# Shaping a nanobody against an antibiotic biosynthesis monooxygenase

The surface this nanobody covers on its target, an antibiotic biosynthesis monooxygenase from Pseudomonadota, runs from a helical patch across a loop and onto a strand. No experiment backs the structures or binding outcomes here, which are all computed predictions.

Target sequence: MSEQTARMSFISRMTVKSEKEAEFIRLAKALTEKVHAHEPDTLIYQFYRLREPHRFAVVESFTSEQAEHEHQNTEHFKALAPGLVDCLDGPYVREYLDPLEP

Starting nanobody: QVQLVESGGGLVQPGGSLRLSCAASRSISYNDAQGWYRQAPGKERESVASHFGNVLPYYADSVKGRFTISRDNAKNTVYLQMNSLKPEDTAVYYCTTKDQRTGRESWGQGTQVTVSS

A model of the two together, with the target as the first chain:
Amino acid sequence: MSEQTARMSFISRMTVKSEKEAEFIRLAKALTEKVHAHEPDTLIYQFYRLREPHRFAVVESFTSEQAEHEHQNTEHFKALAPGLVDCLDGPYVREYLDPLEP
Amino acid sequence: QVQLVESGGGLVQPGGSLRLSCAASRSISYNDAQGWYRQAPGKERESVASHFGNVLPYYADSVKGRFTISRDNAKNTVYLQMNSLKPEDTAVYYCTTKDQRTGRESWGQGTQVTVSS
Repeated sequence: MSEQTARMSFISRMTVKSEKEAEFIRLAKALTEKVHAHEPDTLIYQFYRLREPHRFAVVESFTSEQAEHEHQNTEHFKALAPGLVDCLDGPYVREYLDPLEP
Repeated sequence: QVQLVESGGGLVQPGGSLRLSCAASRSISYNDAQGWYRQAPGKERESVASHFGNVLPYYADSVKGRFTISRDNAKNTVYLQMNSLKPEDTAVYYCTTKDQRTGRESWGQGTQVTVSS
């Protein structure tokens, strides 16, 4: 049985201020490295550049809702996430995802 | 469906504070998106603050450091603490939720905030 089938998954889409795009990318990469290194219950954590200018997304999957809460309480999230949100031009928009299982 | 009722608006002098409340007609899921928008006369509605459960809140640049969004799940209520108010904050303030499972958005009727001498 695969624990990689997340019980809580979502995509968040955002627009980044043009003058802060380099900083956003730097912080996103730094956060992603820490998540991959330290969060075994975070199954997917990947930022993407969208095809429209200054548009980005992050796809996140967790083994449980509790795992997502614990992600937000990590020291690396607290240290890096505020800077990401500060780069945004407007609120991010989240869409929850359910897997297609045969 | 959730019905939302805003309260706490009013007339206040520049530099003053107000706390807006948004009461929900039923329990709101921890992961539902919640937010505040405002619309001044002759202007487009703009996002003021939003958050998803314990996710770090978004604030518009014009209100950062002055406004704080919070919620009390036991009371099914979301708050917007507004400090250091400026005449530019004058607007009708609306609260919103978005159900995480269905994507359904709900909006309140709005509460007027007027910042004037």

Numbering is sequential along each chain and follows no antibody scheme. Each step mutates the parent sequence, meaning the best nanobody so far. Mutated residues always belong to the nanobody, and the partners they touch belong to the target.

## The helical patch and nearby strand

Q: In CDR2, Asn54 grazes target Gln72 and Leu56 packs on Pro82. What follows from Asn54 to His with Leu56 to Ile?

A: Predicted binding is about the same, and the parent sequence stays. His54 rests on Gln72, and Ile56 on Ala81 and Pro82. Ile probably just preserves the nonpolar character of Leu.

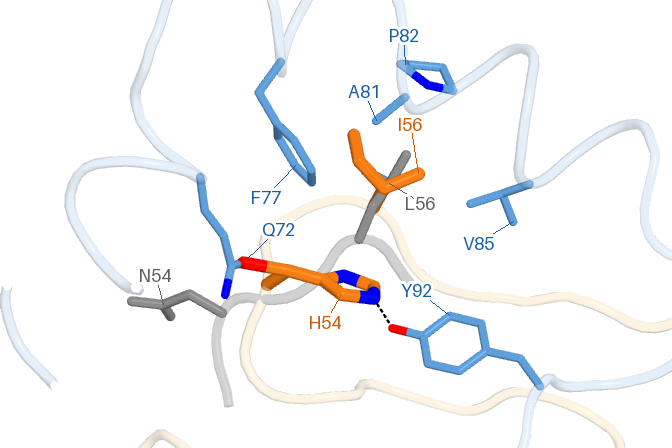
Leu56 to Ile and Asn54 to His near target Gln72, Ala81 and Pro82, with old side chains gray, new ones orange and target residues blue. The close-ups each come from a single predicted structure, whose polar contacts are dashed; a bond that most other predictions lack is treated as absent in the text.

Q: Lys98 in CDR3 brushes target Val93 and Arg94. What about Lys98 to Arg with Asn54 to Arg?

A: This design is predicted to bind better and becomes the parent sequence. Arg54 packs on His69, which nanobody Tyr30 stops packing against, and Arg98 packs on Val93. Longer reach may help, though neither mutation can be credited alone.

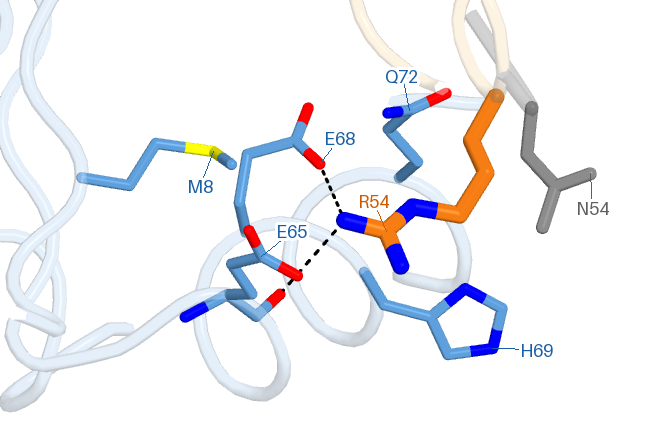
Asn54 to Arg near target Glu68, His69 and Gln72.

Q: Ser50 in CDR2 skims target Pro91, while Gln100 in CDR3 lies on Arg94 and Tyr96. How does Ser50 to Asp with Gln100 to Met fare?

A: It is predicted to bind far worse. Asp50 presses on Pro91, and Met100 keeps only Arg94. Nanobody Val55 loses its backbone hydrogen bond to Gln72, Leu56 leaves Phe77, and Arg98 leaves Val93. A charge against nonpolar proline may be costly.

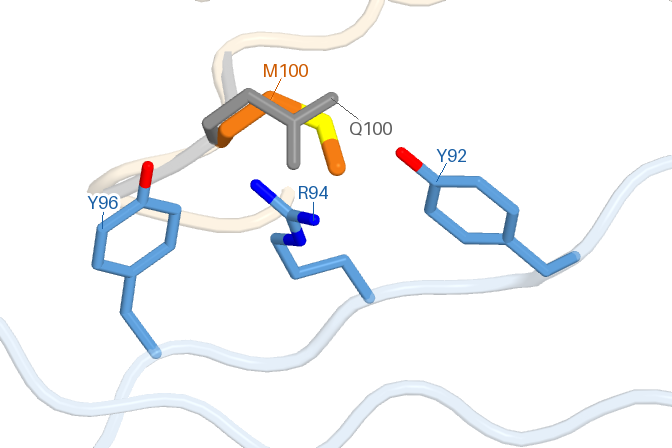
Gln100 to Met near target Arg94 and Tyr96, with the old binder laid onto the new pose.

Q: Asn31 in CDR1 packs on and hydrogen-bonds to target Tyr96, and Arg54 touches His69. What do Asn31 to Arg and Arg54 to Lys do?

A: The prediction hardly moves, so neither is kept. Arg31 stays on Tyr96 and forms a salt bridge with Glu65, Lys54 still meets His69, and Leu56 loses Phe77. The new bridge may merely offset the lost contacts.

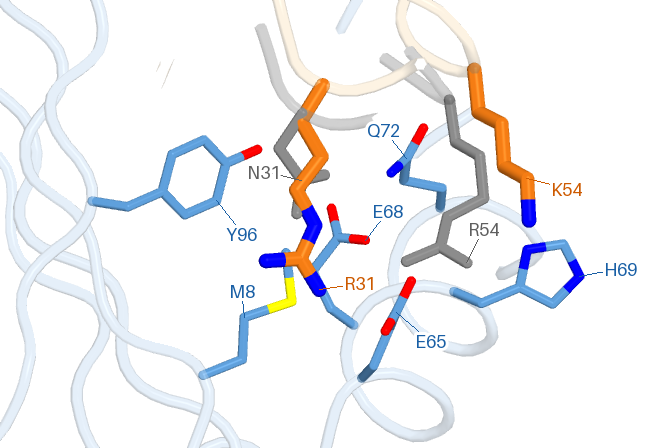
Arg54 to Lys and Asn31 to Arg near target Glu65, His69 and Tyr96.

## The loop and the start of the strand

Q: Phe52 in CDR2 packs on target Tyr92. What happens when Phe52 to Leu joins Gln100 to Met, at the position touching Arg94 and Tyr96?

A: The pair is predicted to bind worse. Leu52 retains Tyr92 and Met100 adds Val93, but Val55 loses its bond to Gln72. Leu may suit the tyrosine less than a flat ring does. Since Met100 appears in both, the steeper fall in step 3 casts suspicion on Asp50.

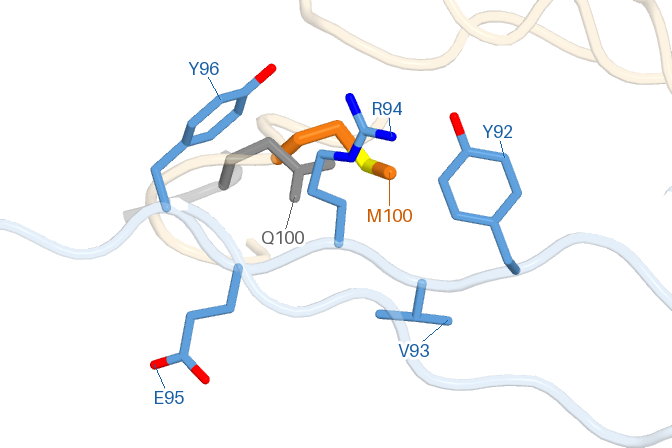
Gln100 to Met near target Val93, Arg94 and Tyr96.

Q: Ser50 barely reaches target Pro91, and Arg101 in CDR3 has no steady partner. What comes of Ser50 to Ile with Arg101 to Pro?

A: The variant is predicted to bind far worse, and its position on the target is uncertain. Branched Ile might crowd Pro91, or proline might distort CDR3.

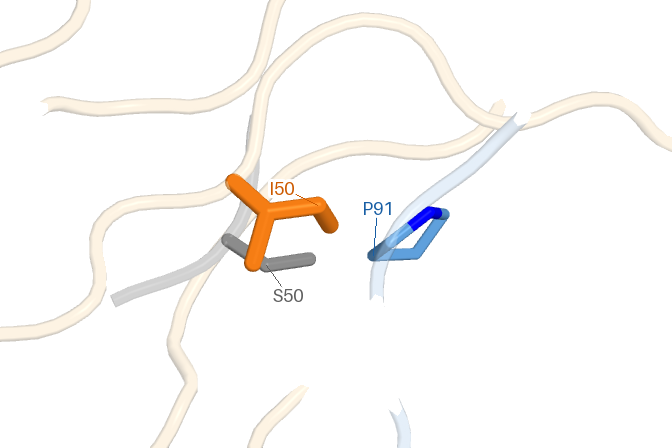
Ser50 to Ile beside target Pro91.

Q: Tyr58 in CDR2 covers target Leu88, Gly90 and Pro91 and hydrogen-bonds to the Gly90 backbone. What of Tyr58 to Lys, with Phe52 to Leu beside Tyr92?

A: Predicted binding is far worse, with no reliable placement. Leu52 accompanied a smaller loss in step 5, which points toward Lys58. A thin, charged chain probably cannot cover this largely nonpolar loop as a ring does.

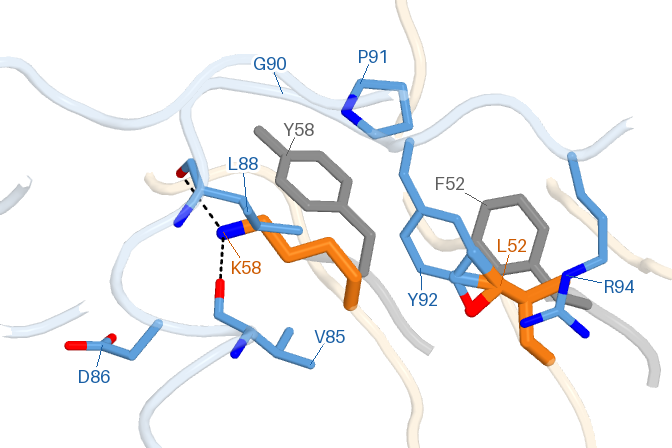
Tyr58 to Lys and Phe52 to Leu near target Leu88, Gly90, Pro91 and Tyr92.

Q: Phe52 sits on target Tyr92, and Pro57 in CDR2 just touches Val85. How do Phe52 to Ile and Pro57 to Gly perform?

A: Together they are predicted to bind worse. Both positions keep their partners, while Val55 loses its bond to Gln72. The missing ring at 52 or a looser backbone at 57 could be responsible.

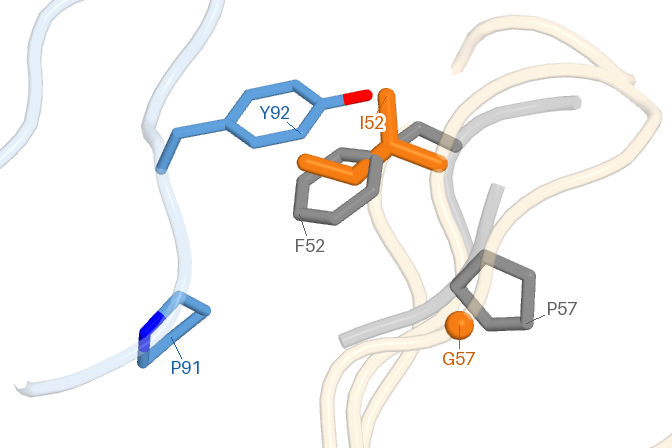
Phe52 to Ile and Pro57 to Gly near target Pro91 and Tyr92.

Q: Asn31 bonds to target Tyr96, and Tyr58 lies across the loop. What results from Asn31 to Ile with Tyr58 to Arg?

A: The design is predicted to bind far worse and has no dependable pose. Ile cannot make the side-chain hydrogen bond of Asn, but the resemblance to step 7 suggests charge at 58 is the larger problem.

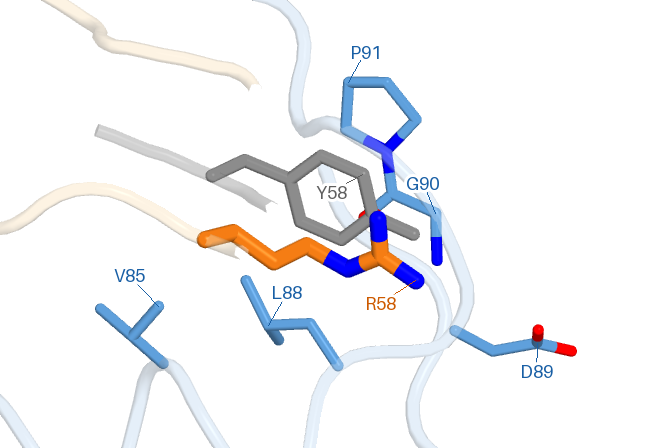
Tyr58 to Arg near target Leu88, Gly90 and Pro91.

Q: Ser50 grazes target Pro91 and Phe52 meets Tyr92. Where do Ser50 to Tyr and Phe52 to Leu lead?

A: They are predicted to bind worse. Tyr50 packs on Pro91, Leu52 adds Arg94, and Leu56 gains a backbone hydrogen bond to Tyr92. However, Val55 stops packing on Gln72 and Leu56 leaves Val85, so CDR2 may be shifting away from the helical patch.

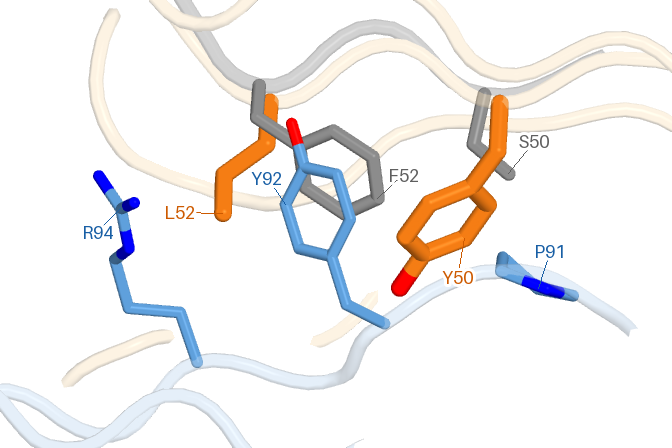
Phe52 to Leu and Ser50 to Tyr near target Pro91, Tyr92 and Arg94.

## Across the helices, loop and strand

Q: Arg54 touches target His69, and Gln100 touches Arg94 and Tyr96. What is the effect of Arg54 to Asp with Gln100 to Asn?

A: Binding is predicted to be essentially unchanged, and the parent sequence remains. Asp54 has no lasting partner, and Asn100 keeps Tyr96 alone. Position 54 seems to tolerate either charge. Val55 again loses its bond to Gln72, so that loss alone is unlikely to explain the earlier declines.

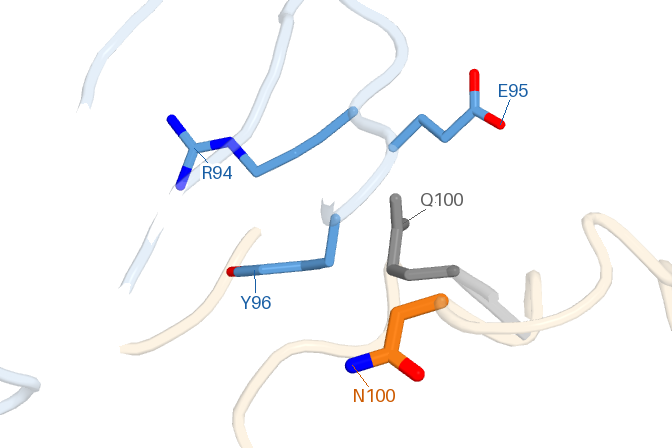
Gln100 to Asn near target Arg94 and Tyr96.

Q: With Tyr58 on the target loop and Gln100 on the strand, what follows from Tyr58 to Lys and Gln100 to Tyr?

A: This combination is predicted to bind far worse, with no trustworthy pose. Lys58 has now met this fate with different companions, making it the likelier cause and leaving Tyr100 hard to judge.

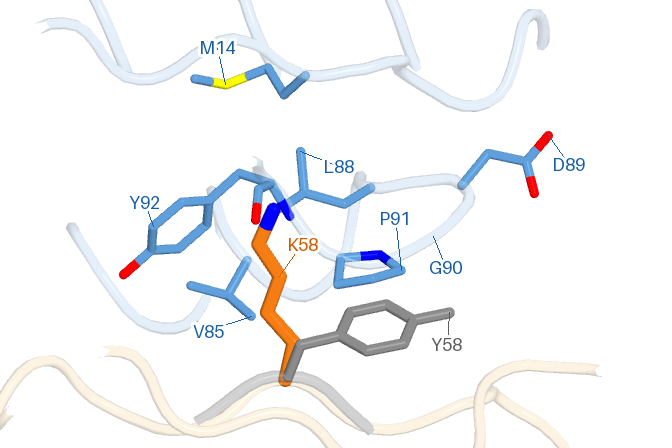
Tyr58 to Lys near target Leu88, Gly90 and Pro91, with the variant laid onto the earlier pose.

Q: Leu56 rests on target Phe77, Ala81, Pro82 and Val85, and Arg54 on His69. What about Leu56 to His with Arg54 to Lys?

A: The result is predicted to bind worse. His56 holds only Pro82 and Val85, Lys54 moves to Gln72, and Val55 loses both its packing and its bond there. Lys54 was tolerated in step 4, so polar His on a hydrophobic patch is the more plausible cause.

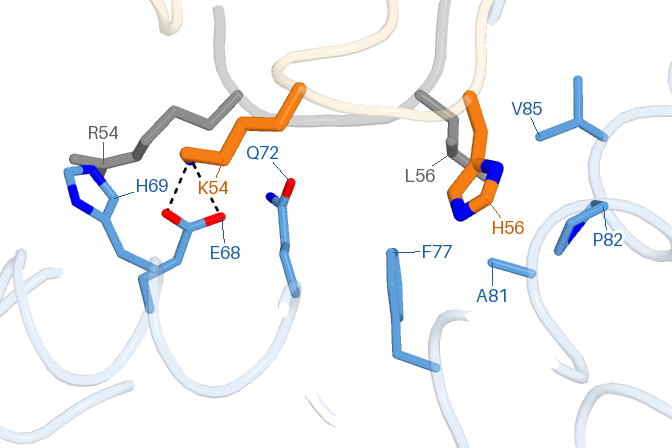
Leu56 to His and Arg54 to Lys near target Gln72, Phe77, Pro82 and Val85.

Q: Ser50 and Tyr58 both reach target Pro91, the serine only faintly. How do Ser50 to Thr and Tyr58 to Asp fare?

A: Predicted binding is far worse, and no clear pose emerges. Thr is a modest change, whereas Asp removes the ring and adds charge. The loop seems no more receptive to negative charge than to positive.

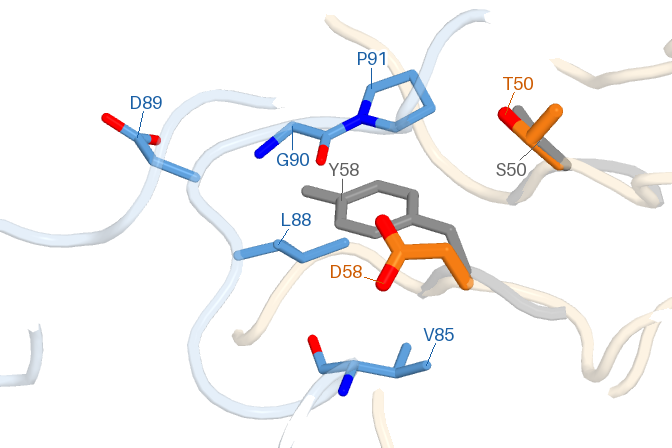
Tyr58 to Asp and Ser50 to Thr near target Leu88 and Pro91, with the variant laid onto the earlier pose.

Q: Ser50 borders target Pro91, and Leu56 covers the patch from Phe77 to Val85. What do Ser50 to Phe and Leu56 to Met bring?

A: This variant is predicted to bind worse. Phe50 packs on Pro91, but Met56 misses Phe77 and Ala81, and Val55 releases Gln72. Bulk at 50 may displace CDR2, or flexible Met may fit the patch less snugly.

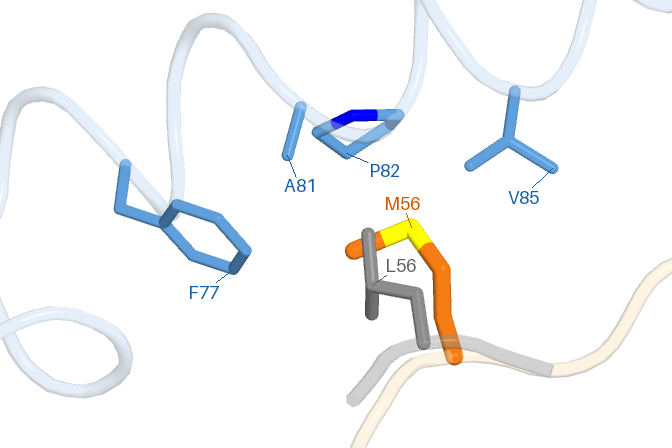
Leu56 to Met near target Phe77, Ala81, Pro82 and Val85.

Q: Phe52 packs on target Tyr92, and Tyr58 on Leu88, Gly90 and Pro91. What happens with Phe52 to His and Tyr58 to Trp?

A: The design is predicted to bind better, and both mutations enter the parent sequence. His52 keeps Tyr92 and hydrogen-bonds to its backbone. Trp58 extends the packing to Val85 and bonds to the backbones of Leu88 and Gly90, although Asn31 loses its bond to Tyr96. Rings that also hydrogen-bond appear to suit this stretch, but their separate contributions are unknown.

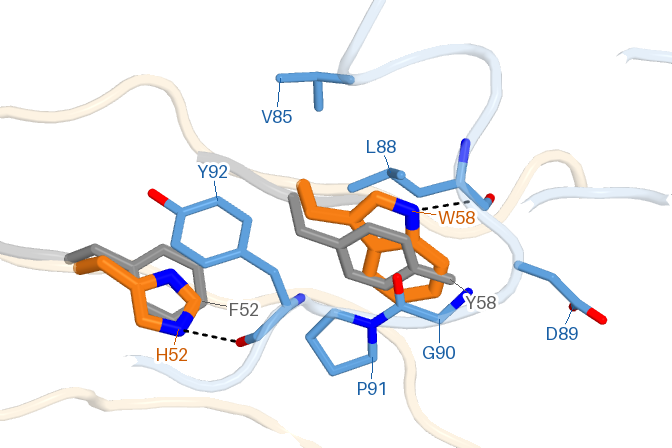
Tyr58 to Trp and Phe52 to His near target Val85, Leu88, Gly90 and Tyr92.

Q: Leu56 contacts the target's hydrophobic helical patch, while Gly103 in CDR3 has no steady partner. What comes of Leu56 to Pro with Gly103 to Gln?

A: It is predicted to bind better and takes over as the parent sequence. Pro56 retains Phe77, Ala81, Pro82 and Val85, while Gln103 packs on Glu95 and hydrogen-bonds to the Arg94 backbone. His52 adds Arg94 and trades its bond to the Tyr92 backbone for one to the side chain. Trp58 loses its Gly90 bond, and Arg54 a salt bridge with Glu68. A stiffer CDR2, the new strand contacts or both may outweigh those losses.

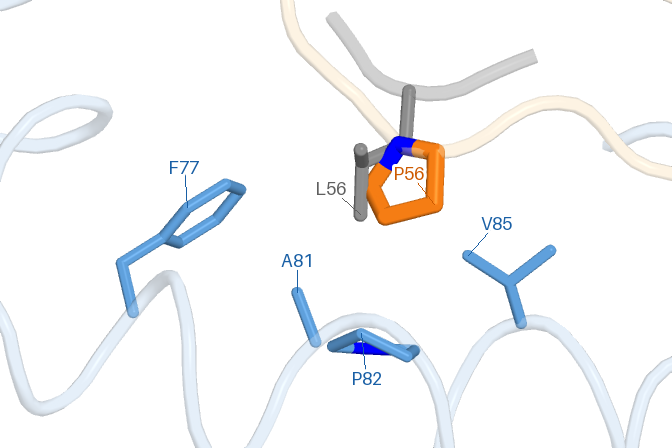
Leu56 to Pro near target Phe77, Ala81, Pro82 and Val85.

Q: In CDR2, Gly53 makes no lasting contact and Arg54 now packs on target Gln72. What do Gly53 to Ser and Arg54 to Asp do?

A: Predicted binding stays about level, and neither is carried forward. Ser53 hydrogen-bonds to Gln72, while Asp54 packs on it and bonds through its own backbone. Such bonds may only replace ones otherwise made with water.

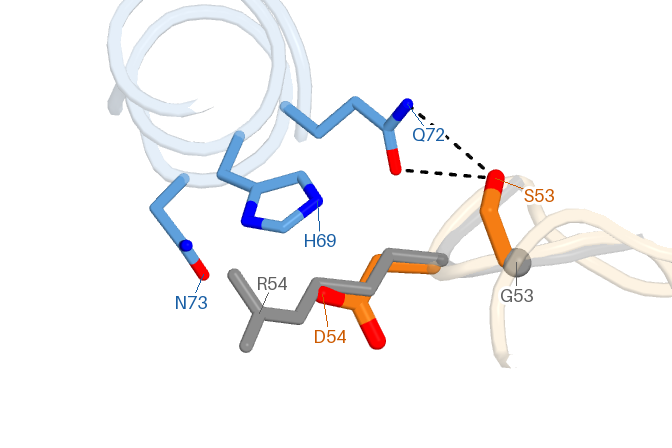
Arg54 to Asp and Gly53 to Ser near target His69, Gln72 and Asn73.

Q: Asn31 packs on target Tyr96, and Trp58 spans Val85, Leu88, Gly90 and Pro91. What follows from Asn31 to Arg with Trp58 to Glu?

A: The variant is predicted to bind far worse and cannot be placed with confidence. Arg31 was tolerated in step 4, so replacing the ring at 58 with a charge is again the probable cause.

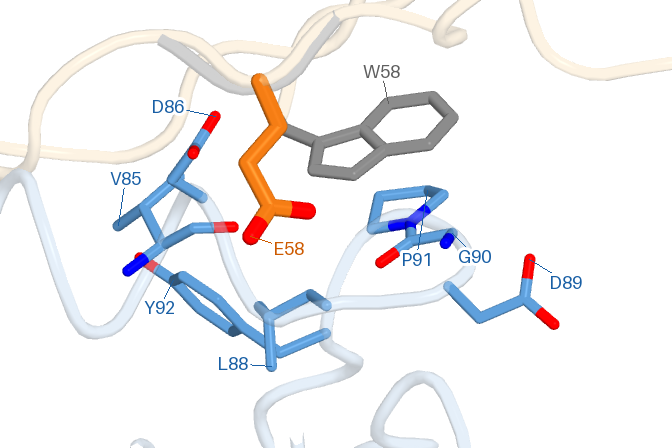
Trp58 to Glu near target Val85, Leu88 and Pro91, with the variant laid onto the earlier pose.

## The whole interface

The best design comes from step 17 and carries Phe52 to His, Asn54 to Arg, Leu56 to Pro, Tyr58 to Trp, Lys98 to Arg and Gly103 to Gln. It is predicted to bind far better than the starting nanobody, with a confidently modelled interface.

Final nanobody: QVQLVESGGGLVQPGGSLRLSCAASRSISYNDAQGWYRQAPGKERESVASHHGRVPPWYADSVKGRFTISRDNAKNTVYLQMNSLKPEDTAVYYCTTRDQRTQRESWGQGTQVTVSS

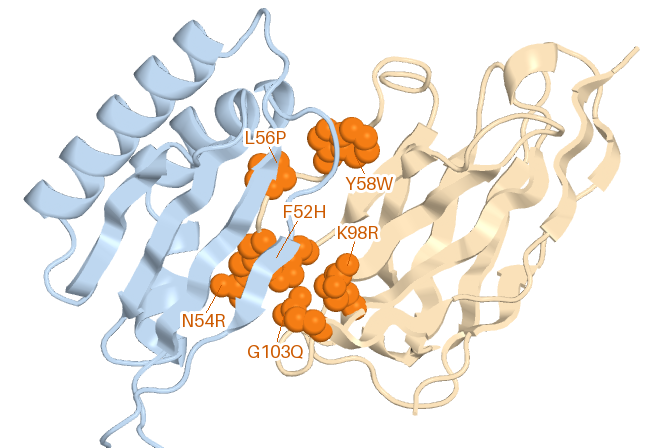
The final complex, with the target pale blue, the binder pale orange and side chains that differ from the start as orange spheres.

Because the mutations come in pairs, preferences at single positions are inferences. The predictions most clearly favor a large aromatic at nanobody position 58, covering target Val85, Leu88, Gly90 and Pro91 and hydrogen-bonding to the loop backbone. They also favor a ring at 52 against Tyr92, and a compact nonpolar residue such as Pro at 56 against Phe77, Ala81, Pro82 and Val85. Ser is the safest choice at 50, while 54 accepts varied polar or charged residues.

Along the target strand, the favored design places nanobody Arg98 on Val93, Gln103 on Arg94 and Glu95, and Asn31 and Gln100 on Tyr96. Nanobody Arg101 forms a salt bridge with target Asp98, and framework Asp61 and Lys64 pair with target Lys17 and Asp86, although Lys64 also lies near the like-charged Lys17.

The predictions argue against charge at 58 above all, and more tentatively against bulk or charge at 50, aliphatic side chains at 52, and His or Met at 56.